# Fitting a nanobody to an acidic cupin surface

How does a protein grip a surface that is both greasy and charged? This site on a (S)-ureidoglycine aminohydrolase cupin domain-containing protein from Pseudomonadota has strands bearing isoleucine, valine and tyrosine, bordered by loops rich in aspartate and glutamate. A binder has to cover the nonpolar side chains while leaving the acids with water or polar partners. All structures and binding outcomes here come from computation, and none has been measured.

The target sequence is: MSVGADKIIDFKEAAAEEIRYSPDAEKILAGNPEQMVQNFYTDDSNQFSAGIWSGRPGQHKVNYTEEEFCQILEGVVILHDASGNSRRFEKGDSFVIPAGFQGIWETVETARKIYVVYEK

The starting nanobody, 121 residues long, is: QVQLQESGGGLVQPGGSLRLSCAASGFTEGFPFMSWVRQAPGEGREWVSSISIKSGSTYYADSVKGRFTIARDNVKNTLYLLMDSLKSDDTAVYYCARSLGIKSLDRFAYWGQGTQVTVSS

Numbering runs sequentially along each chain, without an antibody scheme. The binder approaches mainly through its three variable loops. CDR1 lies by target E17 and I19, CDR2 by target D44 and N46, and CDR3 stretches from target Y21 to E66 and E119. Each design makes one mutation in the running best, initially the starting nanobody, and is compared with it.

## L100D

Binder L100, in CDR3, rests against target V37 and N39. Can aspartate take its place?

This design underperforms in silico. It yields no reliable pose, so its contacts are unknown, but a charge beside a valine would probably lose water without gaining a partner.

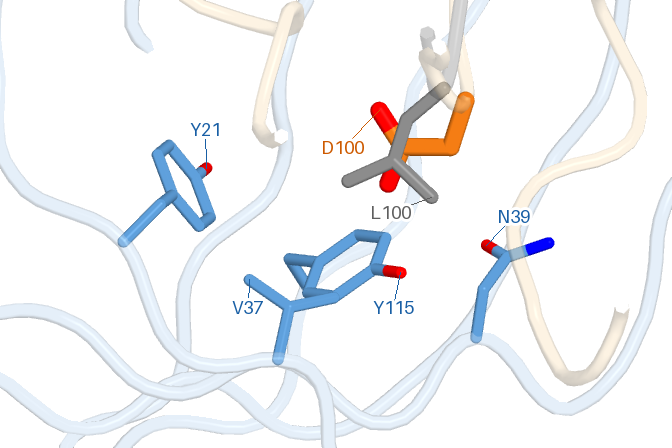
L100D laid onto the earlier pose, with the old side chain gray, the new one orange, and target Y21, V37, N39 and Y115 blue. Throughout, dashed lines are the polar contacts of just the one model drawn; some don't hold up in repeat predictions, and the text doesn't count them.

## S57E

In CDR2, binder S57 only grazes target N46. What does a longer, acidic glutamate do here?

The score is essentially unchanged, and serine stays. E57 also just skims N46, while binder F31 picks up contact with target Y21. The position seems peripheral enough to tolerate a charge.

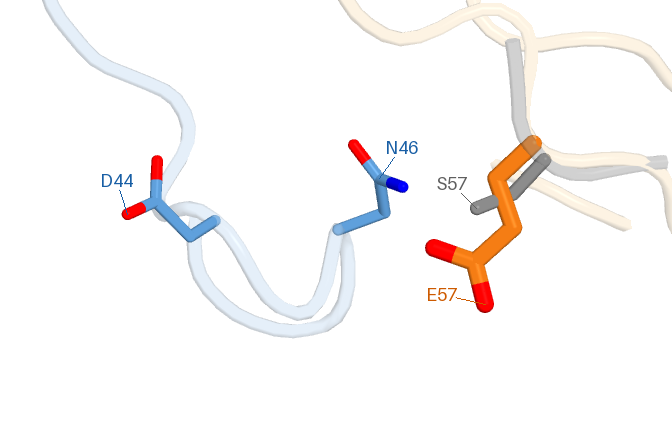
S57E beside target D44 and N46.

## A109D

The methyl group of binder A109, in CDR3, sits against target Y21. How does aspartate fare there?

The mutation is expected to hurt. No dependable complex emerges, although an aromatic ring is plausibly a poorer neighbor for a carboxylate than for a methyl group.

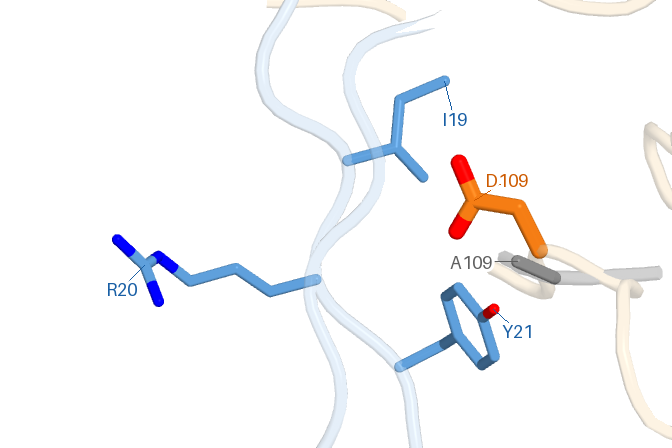
A109D with target I19, R20 and Y21.

## F33W

Binder F33, in CDR1, leans on target N46. What happens when its ring grows into tryptophan?

The variant is inferior by the score and cannot be placed confidently on the target. The larger ring may not fit the space that phenylalanine occupies.

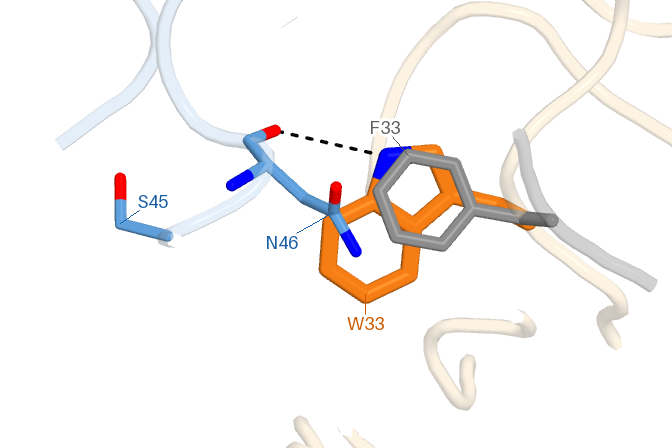
F33W next to target S45 and N46.

## F31Y

Binder F31, also in CDR1, makes a nonpolar contact with target I19. Does tyrosine's extra hydroxyl matter?

It does: the design is predicted to bind more weakly. With no trustworthy pose to inspect, one possible explanation is that the hydroxyl lands where it cannot form a hydrogen bond.

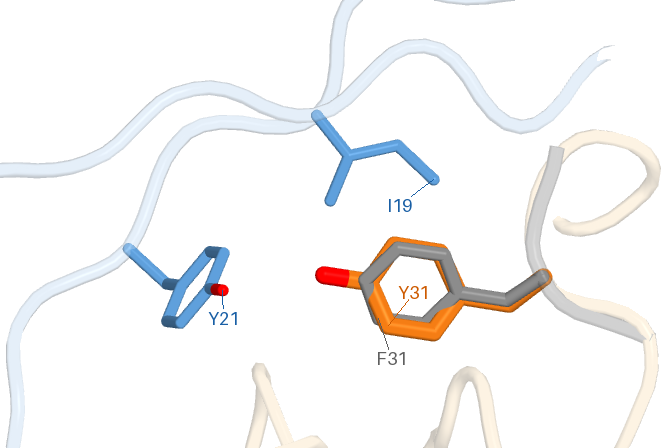
F31Y near target I19 and Y21.

## R107H

Binder R107, in CDR3, lies against target V117. What follows from swapping in the shorter, mostly neutral histidine?

The design scores about level with the running best, so arginine stays. H107 hydrogen bonds to target Y21, and binder Q39 to target E26. Target V37 trades contact with binder L100 for contact with binder F31. These gains and losses may roughly cancel.

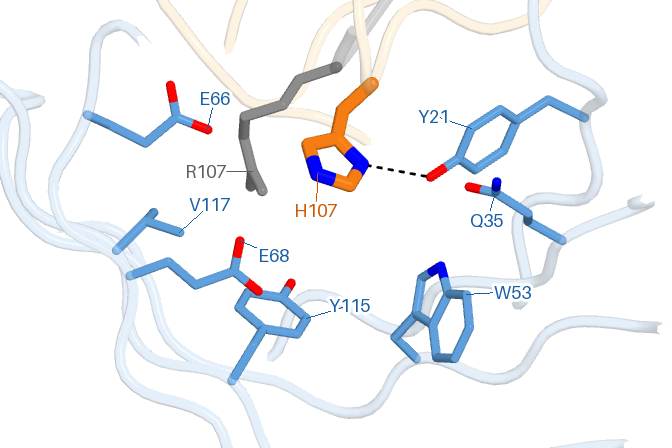
R107H among target Y21, E66, E68, Y115 and V117.

## S52Y

Binder S52, in CDR2, has only a glancing contact with target N46. How does a bulky tyrosine compare?

The modelled interaction gets weaker, and the binding arrangement is uncertain. A light contact need not mean spare room, and the ring may crowd the target or the binder's own loops.

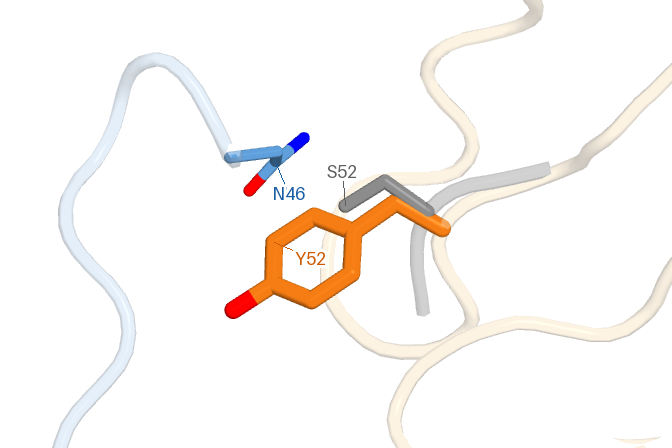
S52Y alongside target N46.

## L100M

Methionine is nonpolar like leucine, but unbranched and more flexible. Can it stand in for binder L100 against target V37 and N39?

This design underperforms in silico, with no convincing pose. Since aspartate also falls short, leucine's shape may matter as well as its greasiness.

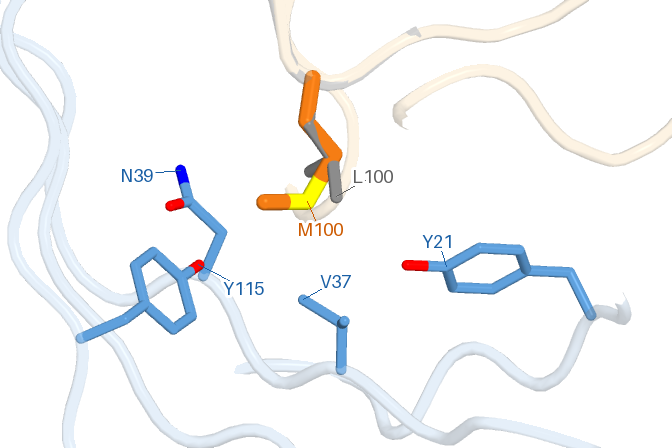
L100M with target Y21, V37, N39 and Y115.

## S55D

Binder S55, in CDR2, brushes target N46 on an acidic loop. What does an aspartate do in this setting?

The design outperforms the start in silico by a wide margin and becomes the running best, so S55D is carried forward. D55 itself only skirts target D44 and N46. Over in CDR1, the backbones of binder E29 and G30 gain hydrogen bonds to target E17, and binder F31 meets target Y21. Binder Y110 loses contact with target I19.

The local contacts do not explain so large a gain. Aspartate may act indirectly, by changing the loop's shape or how the nanobody sits.

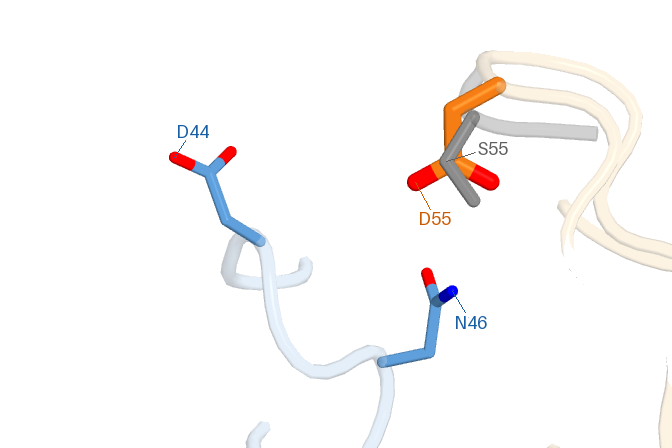
S55D beside target D44 and N46.

## R107G

Glycine removes the side chain that binder R107 lays against target V117. Is that side chain needed?

Removing it is expected to hurt. The G107 backbone hydrogen bonds to target Y21, while binder L100 leaves target I19, Y21 and V37 for S49. Given that histidine is tolerated, the loop may need some bulk here, or less flexibility than glycine allows.

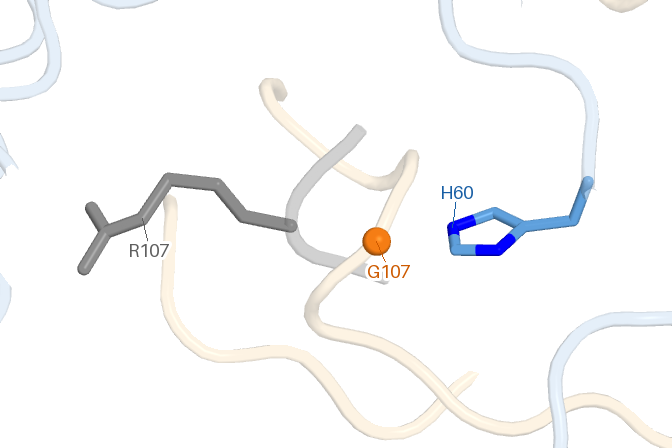
R107G near target H60, with the old binder laid onto the new pose.

## S99T

Binder S99, in CDR3, has no lasting contact with the target. Does threonine's added methyl group make a difference?

The modelled interaction gets much weaker. T99 also stays clear of the target, but binder L100 loses target I19, and binder S104 loses its backbone hydrogen bond to target E119. Gains elsewhere, including a salt bridge from binder R107 to target E66, do not compensate. Branching at the base of CDR3 may distort the loop.

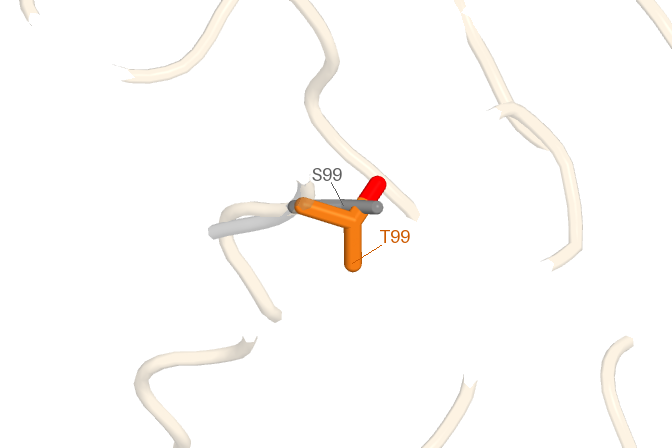
S99T, with no target residue close enough to be drawn.

## G30S

Binder G30, in CDR1, hydrogen bonds through its backbone to target E17. What changes when it becomes serine?

The design is inferior by the score. S30 touches E17, but the backbone bonds from binder positions 29 and 30 disappear, as does the contact of binder F31 with target Y21. Glycine probably permits a turn that points backbone amides toward the carboxylate.

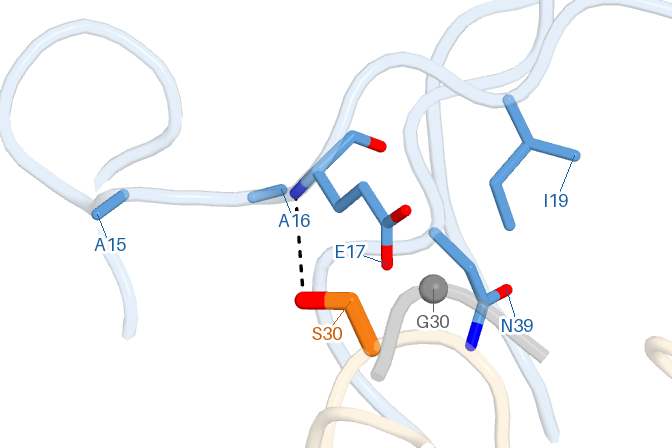
G30S with target A15, A16, E17, I19 and N39.

## Y110R

Binder Y110, at the end of CDR3, hydrogen bonds to the backbone of target R20. How does a positively charged arginine fare?

This variant is predicted to bind far more weakly. R110 finds no stable partner, binder G30 loses its bond to target E17, and binder L100 leaves target I19 and Y21. New salt bridges from binder R107 to target E66 and E68 do not rescue it. Tyrosine likely suits this strand better than a flexible cation near the target's own arginine.

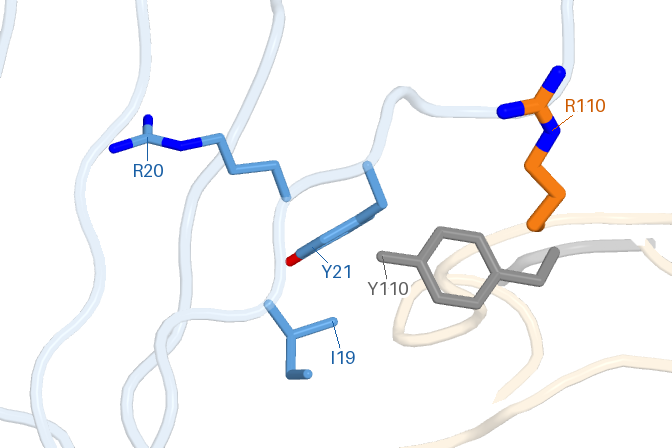
Y110R by target I19, R20 and Y21.

## A109H

Histidine puts a ring where binder A109 meets the ring of target Y21. How do the two get along?

The design underperforms in silico. H109 still touches Y21, but binder F31 no longer does, and binder T28 loses its hydrogen bond to target E17. Taken with the aspartate result, this suggests a spot suited to a small side chain.

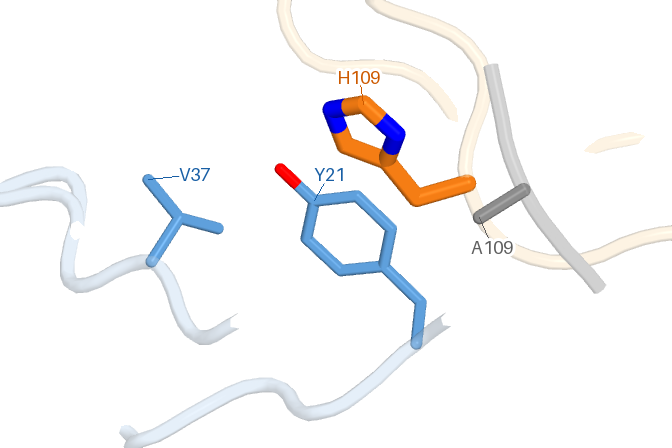
A109H near target Y21 and V37.

## G101L

Binder G101, in CDR3, hardly reaches target E119. What happens when leucine replaces it?

The design is predicted to bind more tightly, and G101L joins S55D in the running best. L101 nestles against target E66, V117 and E119. Binder R107 forms salt bridges with target E66 and E68, and binder Y110 regains target I19, although binder L100 gives up target I19, Y21 and V37.

Leucine probably fills space over the valine and the nonpolar stems of the glutamates. The same salt bridges appear with Y110R, so they alone do not guarantee a gain.

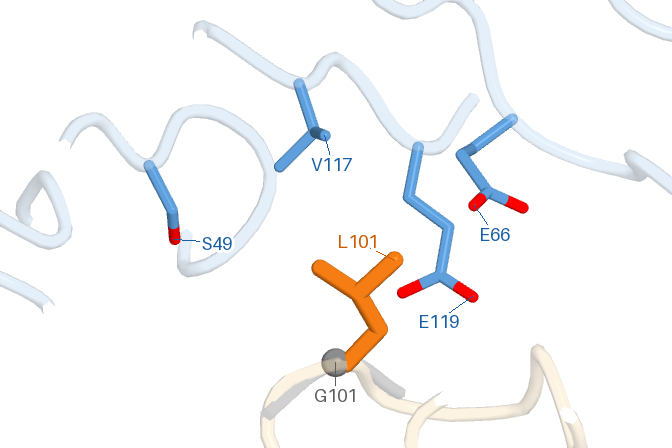
G101L among target S49, E66, V117 and E119.

## L101Y

Binder L101 now sits on target E66, V117 and E119. What does the larger tyrosine make of that space?

It is far inferior by the score. Y101 keeps V117 and E119 but exchanges E66 for target S49. Binder L100 shifts from target N39 to V37, and binder R107 comes close to the like charge of target K113. The rigid ring may push the loop into a less favorable position.

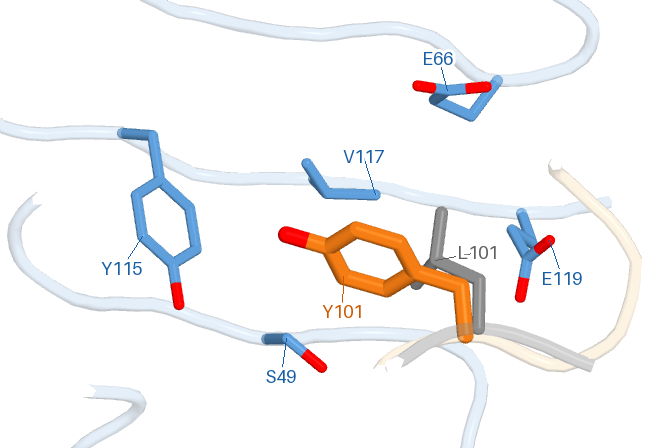
L101Y with target S49, E66, Y115, V117 and E119.

## L100K

In the running best, binder L100 rests on target N39. How does lysine, which can donate hydrogen bonds, compare?

The modelled interaction weakens sharply. K100 does hydrogen bond to N39 and touches target Y115, and the binder's N-terminus meets target R20 and Y21. However, binder T28, E29 and G30 all lose their hydrogen bonds to target E17. A local gain seems to come at the cost of CDR1's hold.

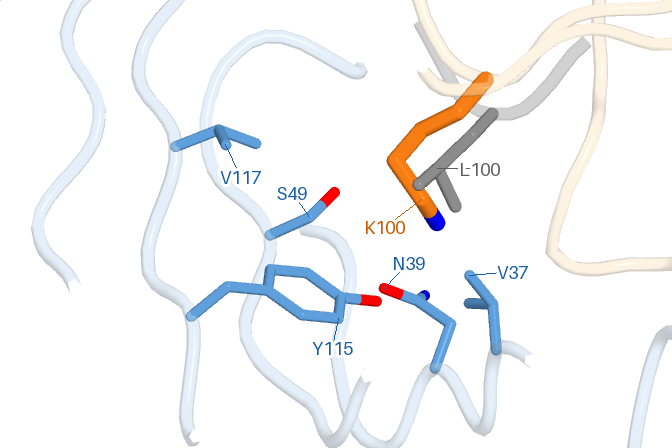
L100K amid target V37, N39, S49, Y115 and V117.

## K54N

Binder K54, in CDR2, forms a salt bridge with target D44. What is the effect of a neutral asparagine?

Predicted binding hardly moves, and lysine is kept. N54 has no persistent target contact, so the bridge appears to contribute little, perhaps because water serves those charges nearly as well.

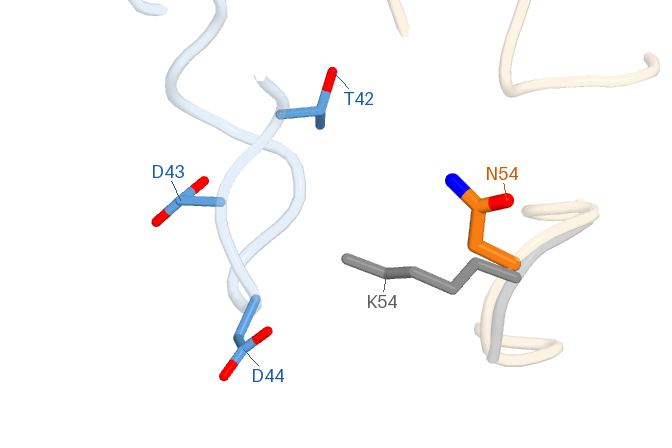
K54N near target T42, D43 and D44.

## S55D and G101L together

The best design overall carries S55D and G101L: QVQLQESGGGLVQPGGSLRLSCAASGFTEGFPFMSWVRQAPGEGREWVSSISIKDGSTYYADSVKGRFTIARDNVKNTLYLLMDSLKSDDTAVYYCARSLLIKSLDRFAYWGQGTQVTVSS

It far outperforms the start in silico, and its interface is predicted with moderate confidence.

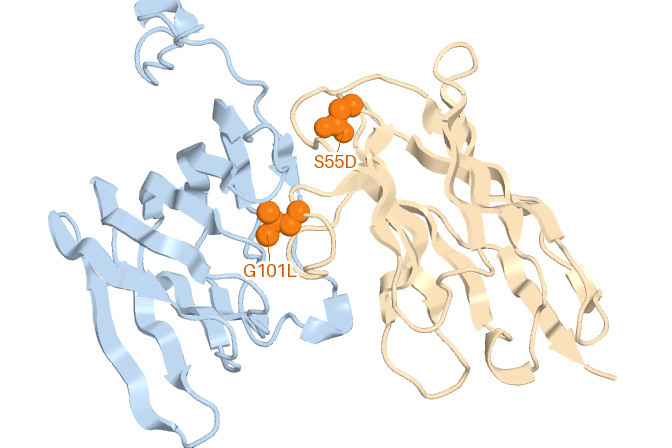
The final complex, with the target pale blue, the binder pale orange, and the S55D and G101L side chains as orange spheres.

## What this target wants from a binder

The predictions favor closely fitted, largely nonpolar side chains over the target's strands. Binder F31 covers target I19 and Y21, with binder Y110 on the former and the small A109 on the latter. Leucine is preferred at binder position 100, against target N39, and at 101, against target E66, V117 and E119. Phenylalanine suits binder position 33, beside target N46.

Around this patch, the favored design gives the target's acids polar partners, often from the backbone. Binder T28, E29 and G30 hold target E17, with glycine preferred at 30. The backbone of binder residues 102 to 104 meets target E119, and binder R107 pairs with target E66 and E68. Binder D106 and R45 also bridge to target K27 and D24, respectively, though neither is tested by mutation. Aspartate at binder position 55 and serine at 99 are favored despite little direct contact, whereas the K54 salt bridge looks dispensable.

The predictions argue against charge at binder positions 100 and 109, arginine at 110, a hydroxyl on the ring at 31, glycine at 107, tyrosine at 101, and added bulk at 30, 33, 52, 99 or 109. Even on this acidic surface, neither added positive charge is expected to help, and the models favor side chains that fit while leaving the neighboring loops' hydrogen bonds intact.